Researcher: The target is a DUF1398 domain-containing protein from Planctomycetia, with this sequence: MKRLMGITYKDWVVKFGLDPKKHYHSEDSKRGFSFFIETNEFLFIDEVLASINIYNFPAASNIPGFVFPVETGFEKLLAILAAEGIDWELYQEYSYEHWVVIKLLQQGLLYEFQFDFDDHTLKLQRVRLERDRDRI

The starting minibinder is: RVRIRRRLRRRIELYAFVARGPDGRVFVALVLEDPEAGTAEIAAAELAPSPGEPVTVEVEIDDVSFTVIFSLDEDGNVVIEVIEN

Predicted structure:
Amino acid sequence: MKRLMGITYKDWVVKFGLDPKKHYHSEDSKRGFSFFIETNEFLFIDEVLASINIYNFPAASNIPGFVFPVETGFEKLLAILAAEGIDWELYQEYSYEHWVVIKLLQQGLLYEFQFDFDDHTLKLQRVRLERDRDRI
Amino acid sequence: RVRIRRRLRRRIELYAFVARGPDGRVFVALVLEDPEAGTAEIAAAELAPSPGEPVTVEVEIDDVSFTVIFSLDEDGNVVIEVIEN
Repeated sequence: MKRLMGITYKDWVVKFGLDPKKHYHSEDSKRGFSFFIETNEFLFIDEVLASINIYNFPAASNIPGFVFPVETGFEKLLAILAAEGIDWELYQEYSYEHWVVIKLLQQGLLYEFQFDFDDHTLKLQRVRLERDRDRI
Repeated sequence: RVRIRRRLRRRIELYAFVARGPDGRVFVALVLEDPEAGTAEIAAAELAPSPGEPVTVEVEIDDVSFTVIFSLDEDGNVVIEVIEN
């Protein structure tokens, strides 16, 4: 997954054997577009892969190099990370008031949890990877 | 192993989530829910494995301010104090 960051759209389409006609453009953005695979988003900026947003965790196994734990339960996921020796830290963004975000330090992955008002648990909603230095 | 002390005038529901790392670090998140308003806020902290300074987080729900204080006691239990300001 980390090795995909910075790949060109052209090379990425070849690598995945994809139909290049199936991408979306933002009507308000001339710099970027998103390609979706089973709800999971690959955002290209200036034709270079800039972010991967994972919403469909069962489908995440189809992403090359995505070998990281995916558990919807907050406490169970963190226990697995600890057992596997994966370092993490609190990466708090308060954009929705009921979100908790952790960052895997070596991998740069952001695990984003939202409080579920029905069962009162923190549930994994998104795993995100962004390219650190090419956000111009 | 989580103790919550409350000084609250409003009815707020509290839900604590705790994770312990192999190095003894403790991550704790406290959700403060107002069930009548259907709103929630989260206070979160990382605590060192040995006794140390408490971590204080300020949160606001429905224009009411809360102070949340996270600590570890001598037995390693997570202690959370919630104060409505």

Modeller: Every structure and outcome here comes from computational prediction, not from measurement.

Researcher: Does V18→I/A19→L/R25→Y make this a weaker binder?

Modeller: Yes, it is predicted to be weaker. In the starting design, the binder's V18 makes a backbone hydrogen bond to target E75, A19 rests against target L78, and R25 grazes target W88. The mutant has no reliable bound structure. Leucine may crowd the space that alanine fits, but three simultaneous replacements leave the cause open. The starting sequence remains the working design.

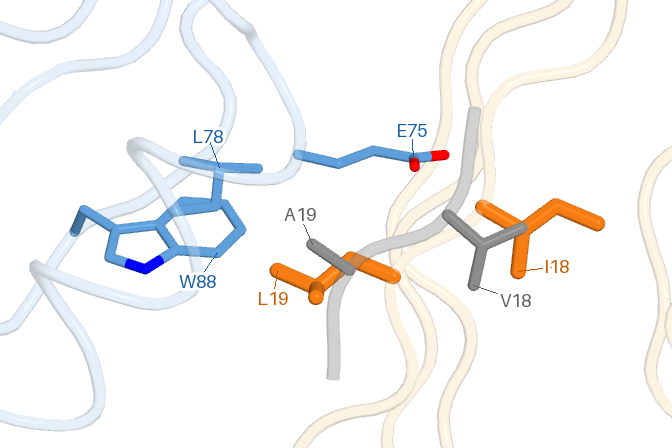
A19→L and V18→I near target E75, L78 and W88, with old side chains gray, new ones orange and target residues blue. Each close-up shows one of several predicted models, with close polar atoms joined by dashes; only those that persist from model to model count as bonds in the text.

Researcher: Does A29→K weaken or strengthen the grip?

Modeller: It greatly weakens the predicted grip, and is dropped. A29, on the binder's third strand, lies just within reach of target V100 and L122. With lysine, the binder cannot be placed with confidence. The likely problem is burying a charge among hydrophobic side chains that cannot replace the water it loses.

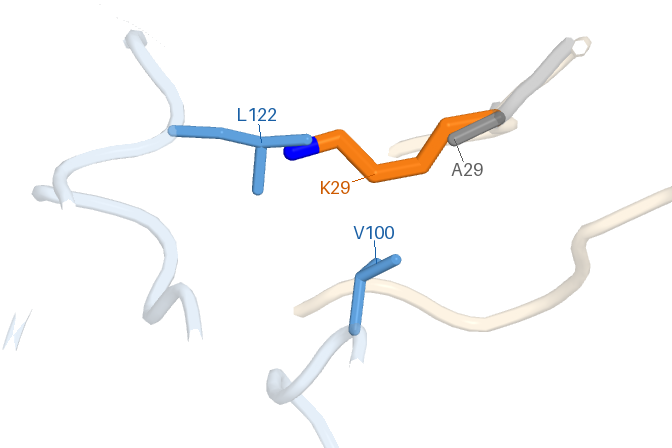
A29→K laid onto the earlier design's pose, beside target V100 and L122.

Researcher: True or false: A16→P/R20→P/I42→Q boosts affinity.

Modeller: True, predicted affinity rises, and this becomes the working design. On the binder's fourth strand, I42 pairs backbone to backbone with target E97 and packs against H98, W99 and V100. Glutamine keeps the pairing and adds a hydrogen bond to the backbone of target S95, so its amide seems suited to this loop. The binder's P20 sits more snugly on target A82 than arginine does, while P16, like alanine, only brushes target E75. The binder's F17 and P22 also gain contacts with target F115 and W88, respectively. No single replacement can take the credit.

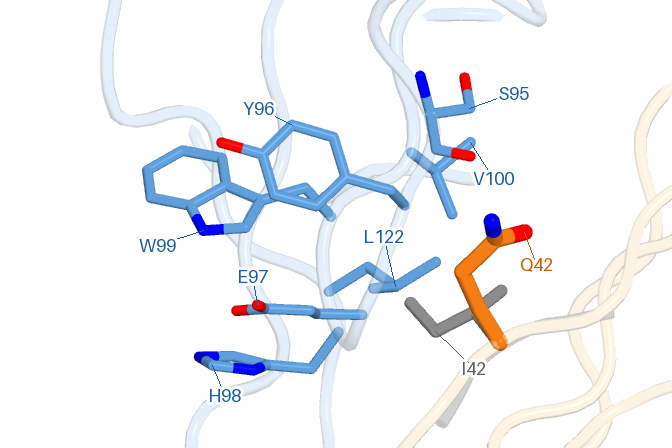
I42→Q beside target residues S95 to V100.

Researcher: What is the expected outcome of E46→K?

Modeller: Probably unchanged binding, so E46 stays. The binder's glutamate lies against target L90 and hydrogen-bonds to its backbone. Lysine makes equivalent contacts with target W88 instead, which looks like an even exchange.

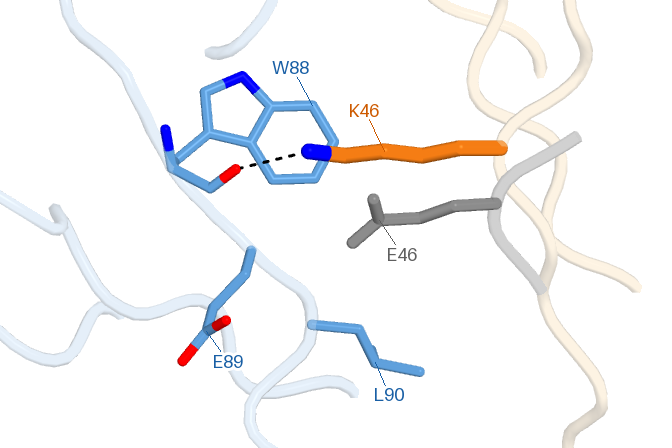
E46→K next to target W88, E89 and L90.

Researcher: Is R25→S better, worse or the same as the working design?

Modeller: Better in the prediction, and it is carried forward. Neither arginine nor serine at this third-strand position touches the target consistently. Elsewhere, the binder's E46 loses its hydrogen bond to target L90, and the binder's D23 approaches the similarly charged target D87. The contacts do not explain the gain.

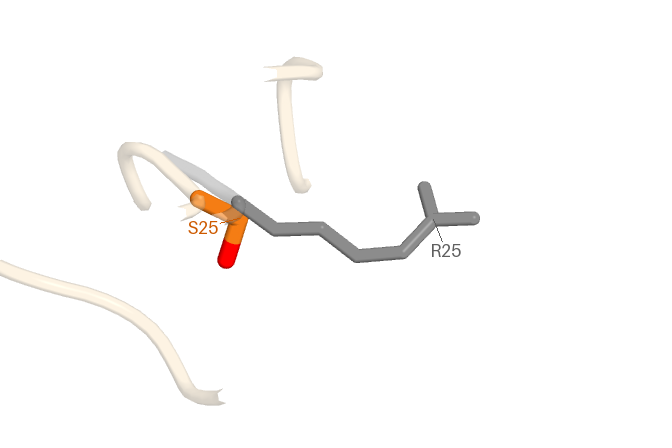
R25→S, with no target residue near enough to draw.

Researcher: Is F27→L enhancing, neutral or detrimental?

Modeller: It is computed to be enhancing, and joins the working design. Both side chains reach from the binder's third strand to target F74, W88 and L90, so leucine covers this hydrophobic patch without a ring. The binder's Q42 gains contact with target H98, and its D23 no longer sits near target D87. These indirect shifts may contribute more than anything at position 27 itself.

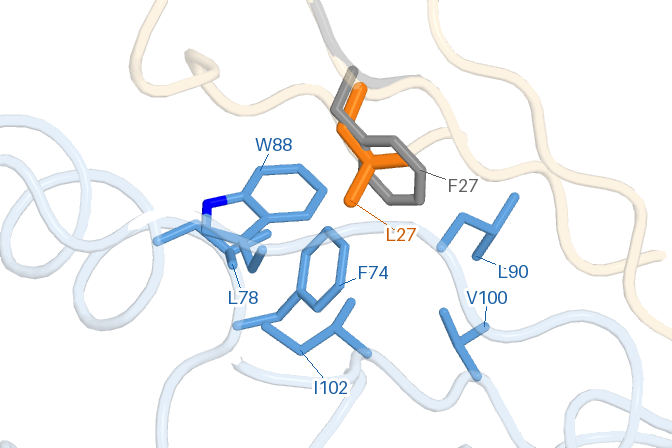
F27→L among target F74, L78, W88 and L90.

Researcher: Does V18→I alone make the binder weaker?

Modeller: No, predicted binding is unchanged, and valine stays. Either residue at this second-strand position only skims target E75, so the extra carbon apparently finds nothing to pack against. That points toward A19→L or R25→Y in the first mutant, although the background differs.

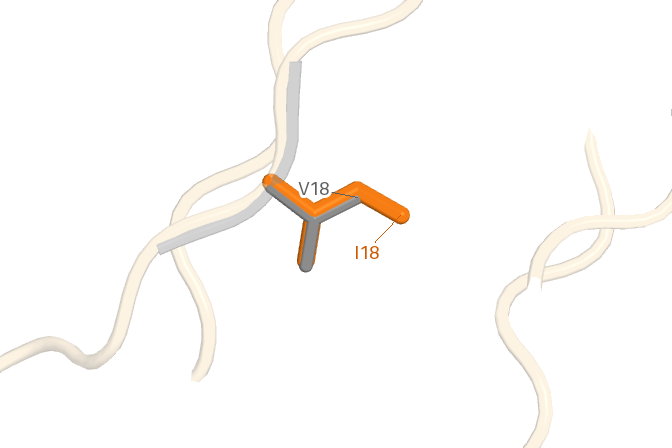
V18→I, with no target residue close enough to show.

Researcher: Does Y15→W loosen or tighten the grip?

Modeller: Neither, the modelled grip is essentially the same. Both rings extend from the binder's second strand onto target F115 and H120. The binder's E33 gains contact with target F115, but without evident benefit. The site seems to accept either aromatic, and Y15 is retained.

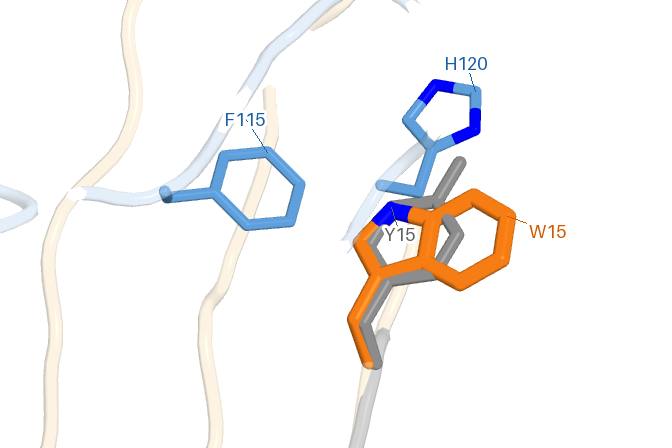
Y15→W against target F115 and H120.

Researcher: True or false: E46→I raises affinity.

Modeller: False, predicted affinity stays level, so the working design stands. The binder's glutamate rests on target L90, and isoleucine touches target W88 as well. Acidic, basic and hydrophobic residues all fare alike here, suggesting that this position contributes little.

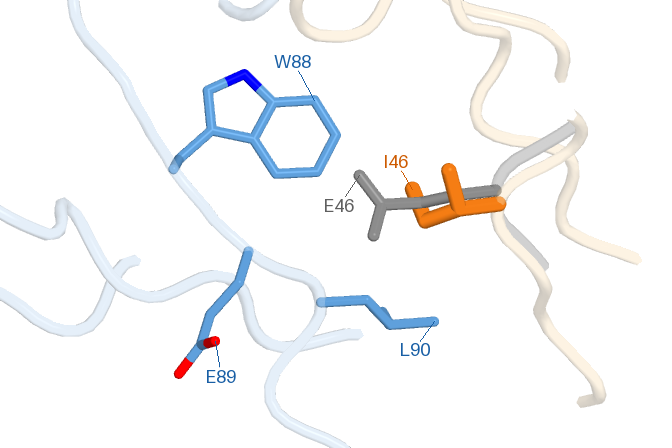
E46→I alongside target W88, E89 and L90.

Researcher: What should we expect from G21→K/A29→L/N77→E?

Modeller: Probably improved binding, and all three enter the working design. The binder's G21 hardly reaches target W88, whereas lysine lies against it and hydrogen-bonds to its backbone. L29 turns alanine's marginal contacts into packing on target L90 and V100, plausibly supplying the uncharged bulk this patch suits. Binder position 77 stays clear of the target. The binder's Y15 also gains a hydrogen bond to target H120 and its A19 reaches target W88, while its L27 loses target F74. Positions 21 and 29 are likely contributors, but neither is isolated.

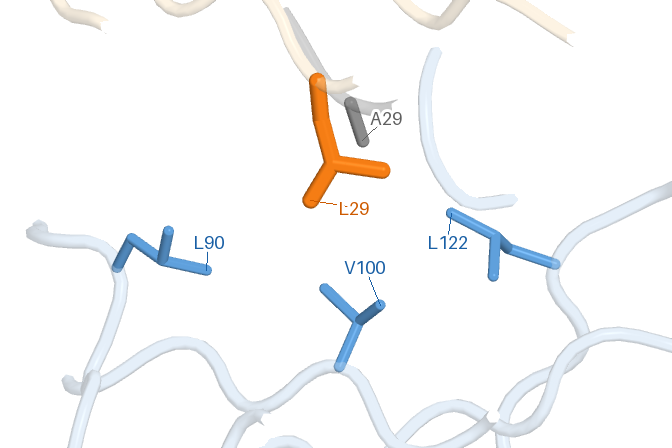
A29→L facing target L90, V100 and L122.

Researcher: How does F17→I/K21→E/P22→V compare with the working design?

Modeller: It is predicted to be far worse, and is set aside. The binder's F17 normally nestles among target F74, E75, F115, T121 and L122. Its K21 bonds to the backbone of target W88, and its loop residue P22 rests on target A82 and G85. No dependable pose emerges for the mutant. Isoleucine may underfill the ring's site, and glutamate cannot donate lysine's side-chain hydrogen bond, but these effects cannot be separated from the loss of proline.

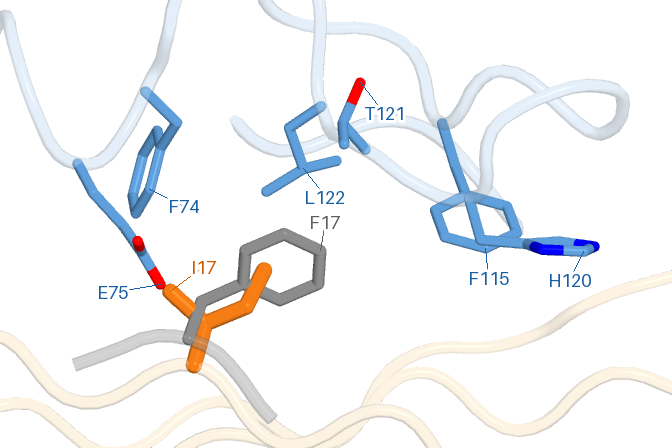
F17→I amid target F74, E75, F115, T121 and L122.

Researcher: How would you classify F17→V/T39→L/Q42→H?

Modeller: Detrimental in the prediction, so none is kept. The binder's V17 still touches target F74 and E75 but misses F115, T121 and L122, and neighbouring V18 loses its backbone bond to target E75. The binder's L39, like threonine, only grazes target F117. At position 42, histidine keeps glutamine's contacts with target S95, Y96 and E97, adds V100, and loses the bond to W99's backbone. The smaller residue at 17 is the leading suspect, though it does not change alone.

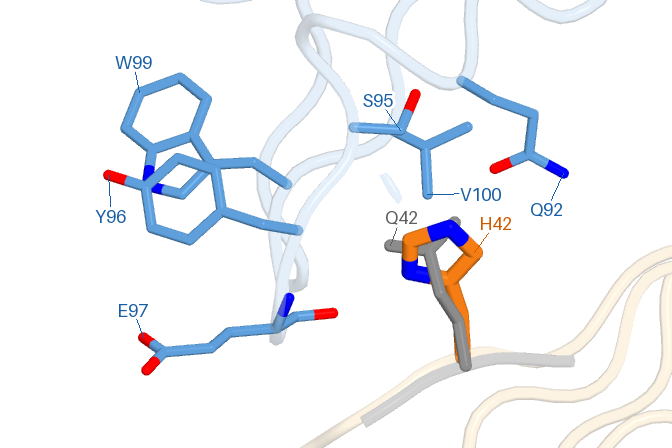
Q42→H near target S95, Y96, E97, W99 and V100.

Researcher: Does L27→F/E41→R/I61→A weaken binding?

Modeller: No, computed binding is about the same, and the working design is unchanged. The binder's F27 adds target F74 and L78 to leucine's contacts with W88 and L90. The binder's E41 bonds to the backbone of target E97 despite their like charges. Arginine removes that repulsion but also the bond, scarcely touching E97. Binder position 61 makes no lasting target contact either way.

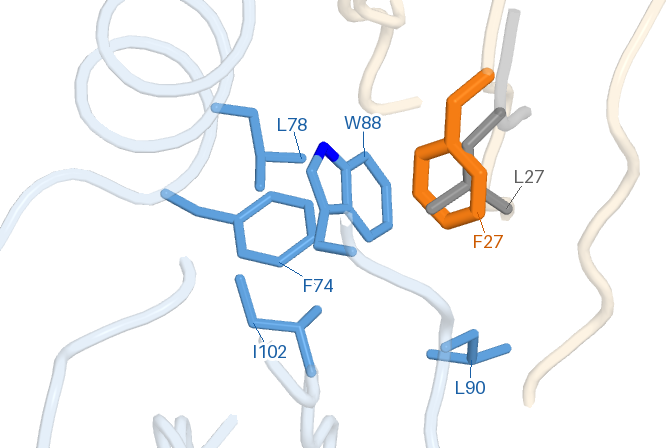
L27→F beside target F74, L78, W88 and L90.

Researcher: Does L27→F by itself weaken or strengthen the grip?

Modeller: Neither, according to the prediction, so leucine stays. The ring again reaches target F74 and L78, but the binder's A19 loses target W88 and its Q42 loses target Y96. Gains and losses may cancel. Leucine's earlier advantage therefore seems to depend on the surrounding sequence.

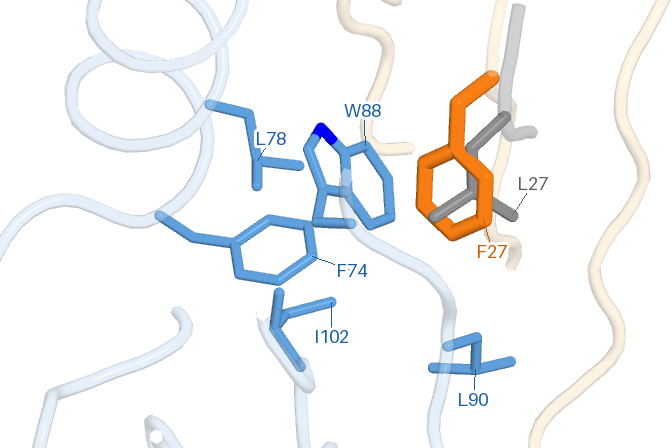
L27→F alone, with target F74, L78, W88 and L90.

Researcher: True or false: V18→I/L27→F/E46→K increases affinity.

Modeller: False, modelled affinity holds steady, and the mutant is not adopted. The binder's I18 keeps valine's bond to target E75, as expected for a backbone interaction. Its F27 makes the same broader contacts, while its A19 again loses target W88. The binder's E46 has no stable partner by now, and lysine merely brushes target E89.

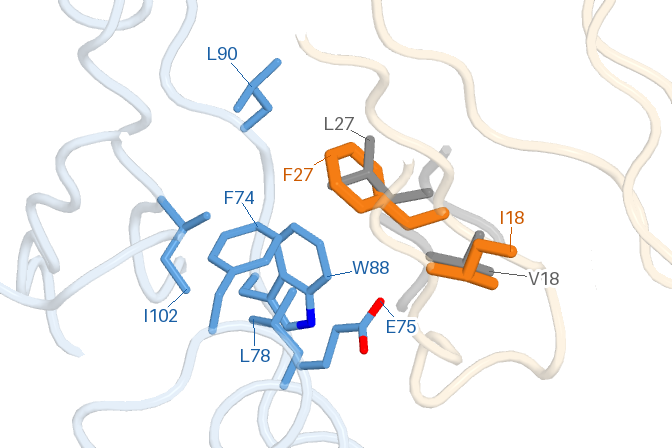
L27→F and V18→I near target F74, E75, L78, W88 and L90.

Researcher: What is the expected result of F17→K/P22→Y/A40→N?

Modeller: Probably much diminished binding, with no trustworthy pose, so the working design is retained. Lysine replaces the binder's ring beside target F74, F115 and L122, presumably bringing a charge into hydrophobic surroundings. Tyrosine replaces the compact proline on target A82 and G85, and polar asparagine replaces the alanine on target F117. Any of these could contribute.

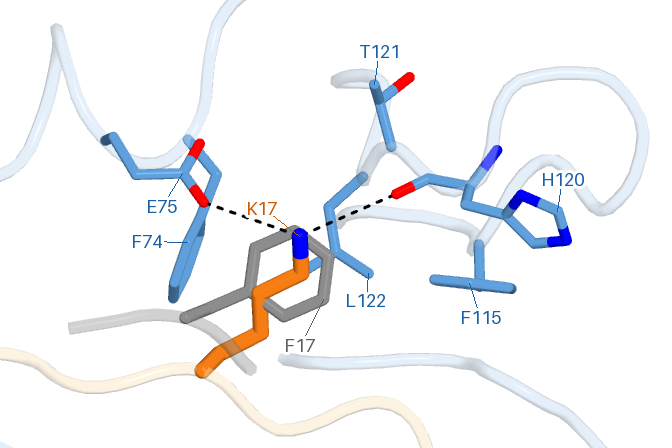
F17→K surrounded by target F74, E75, F115, T121 and L122.

Researcher: Which design is best overall?

Modeller: The one carrying A16→P/R20→P/G21→K/R25→S/F27→L/A29→L/I42→Q/N77→E. It has a confidently modelled interface and is predicted to bind far better than the start.

Its sequence is: RVRIRRRLRRRIELYPFVAPKPDGSVLVLLVLEDPEAGTAEQAAAELAPSPGEPVTVEVEIDDVSFTVIFSLDEDGEVVIEVIEN

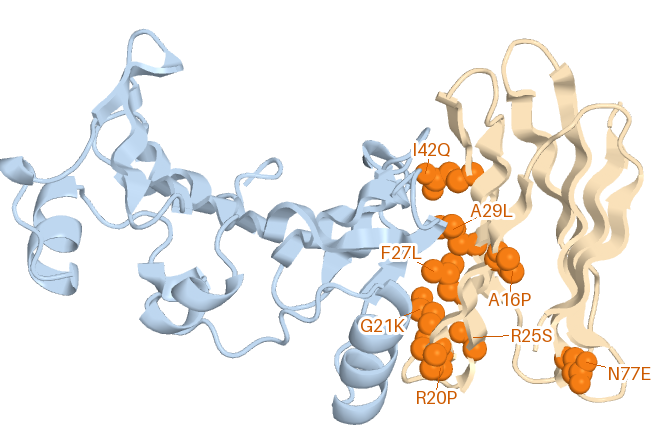
The final complex, with the target pale blue, the binder pale orange and side chains that differ from the start as orange spheres.

Researcher: What does this target want from a binder?

Modeller: The predictions favor a largely hydrophobic sheet face with hydrogen bonds around it. On the binder, they favor phenylalanine at 17 against target F74, F115 and L122, and tyrosine or tryptophan at 15 against target F115 and H120. Leucine or phenylalanine at 27 and leucine at 29 cover target W88, L90 and V100, while the binder's V31, E33 and A40 meet target F115 and F117.

Around that face, the best design uses the binder's K21 and Q42 to hydrogen-bond to target backbone, at W88 and at E97 and W99 respectively, and keeps its compact A19 and P22 against the helix bearing target L78 and A82. These preferences, like those for F17 and L29, rest on combined replacements. Binder positions 18 and 46 tolerate the alternatives tried, and extra contacts alone do not ensure a predicted gain.

The predictions argue most directly against lysine at 29. They also caution against replacing F17 or P22, or enlarging A19, since every mutant that does so is predicted to bind more weakly.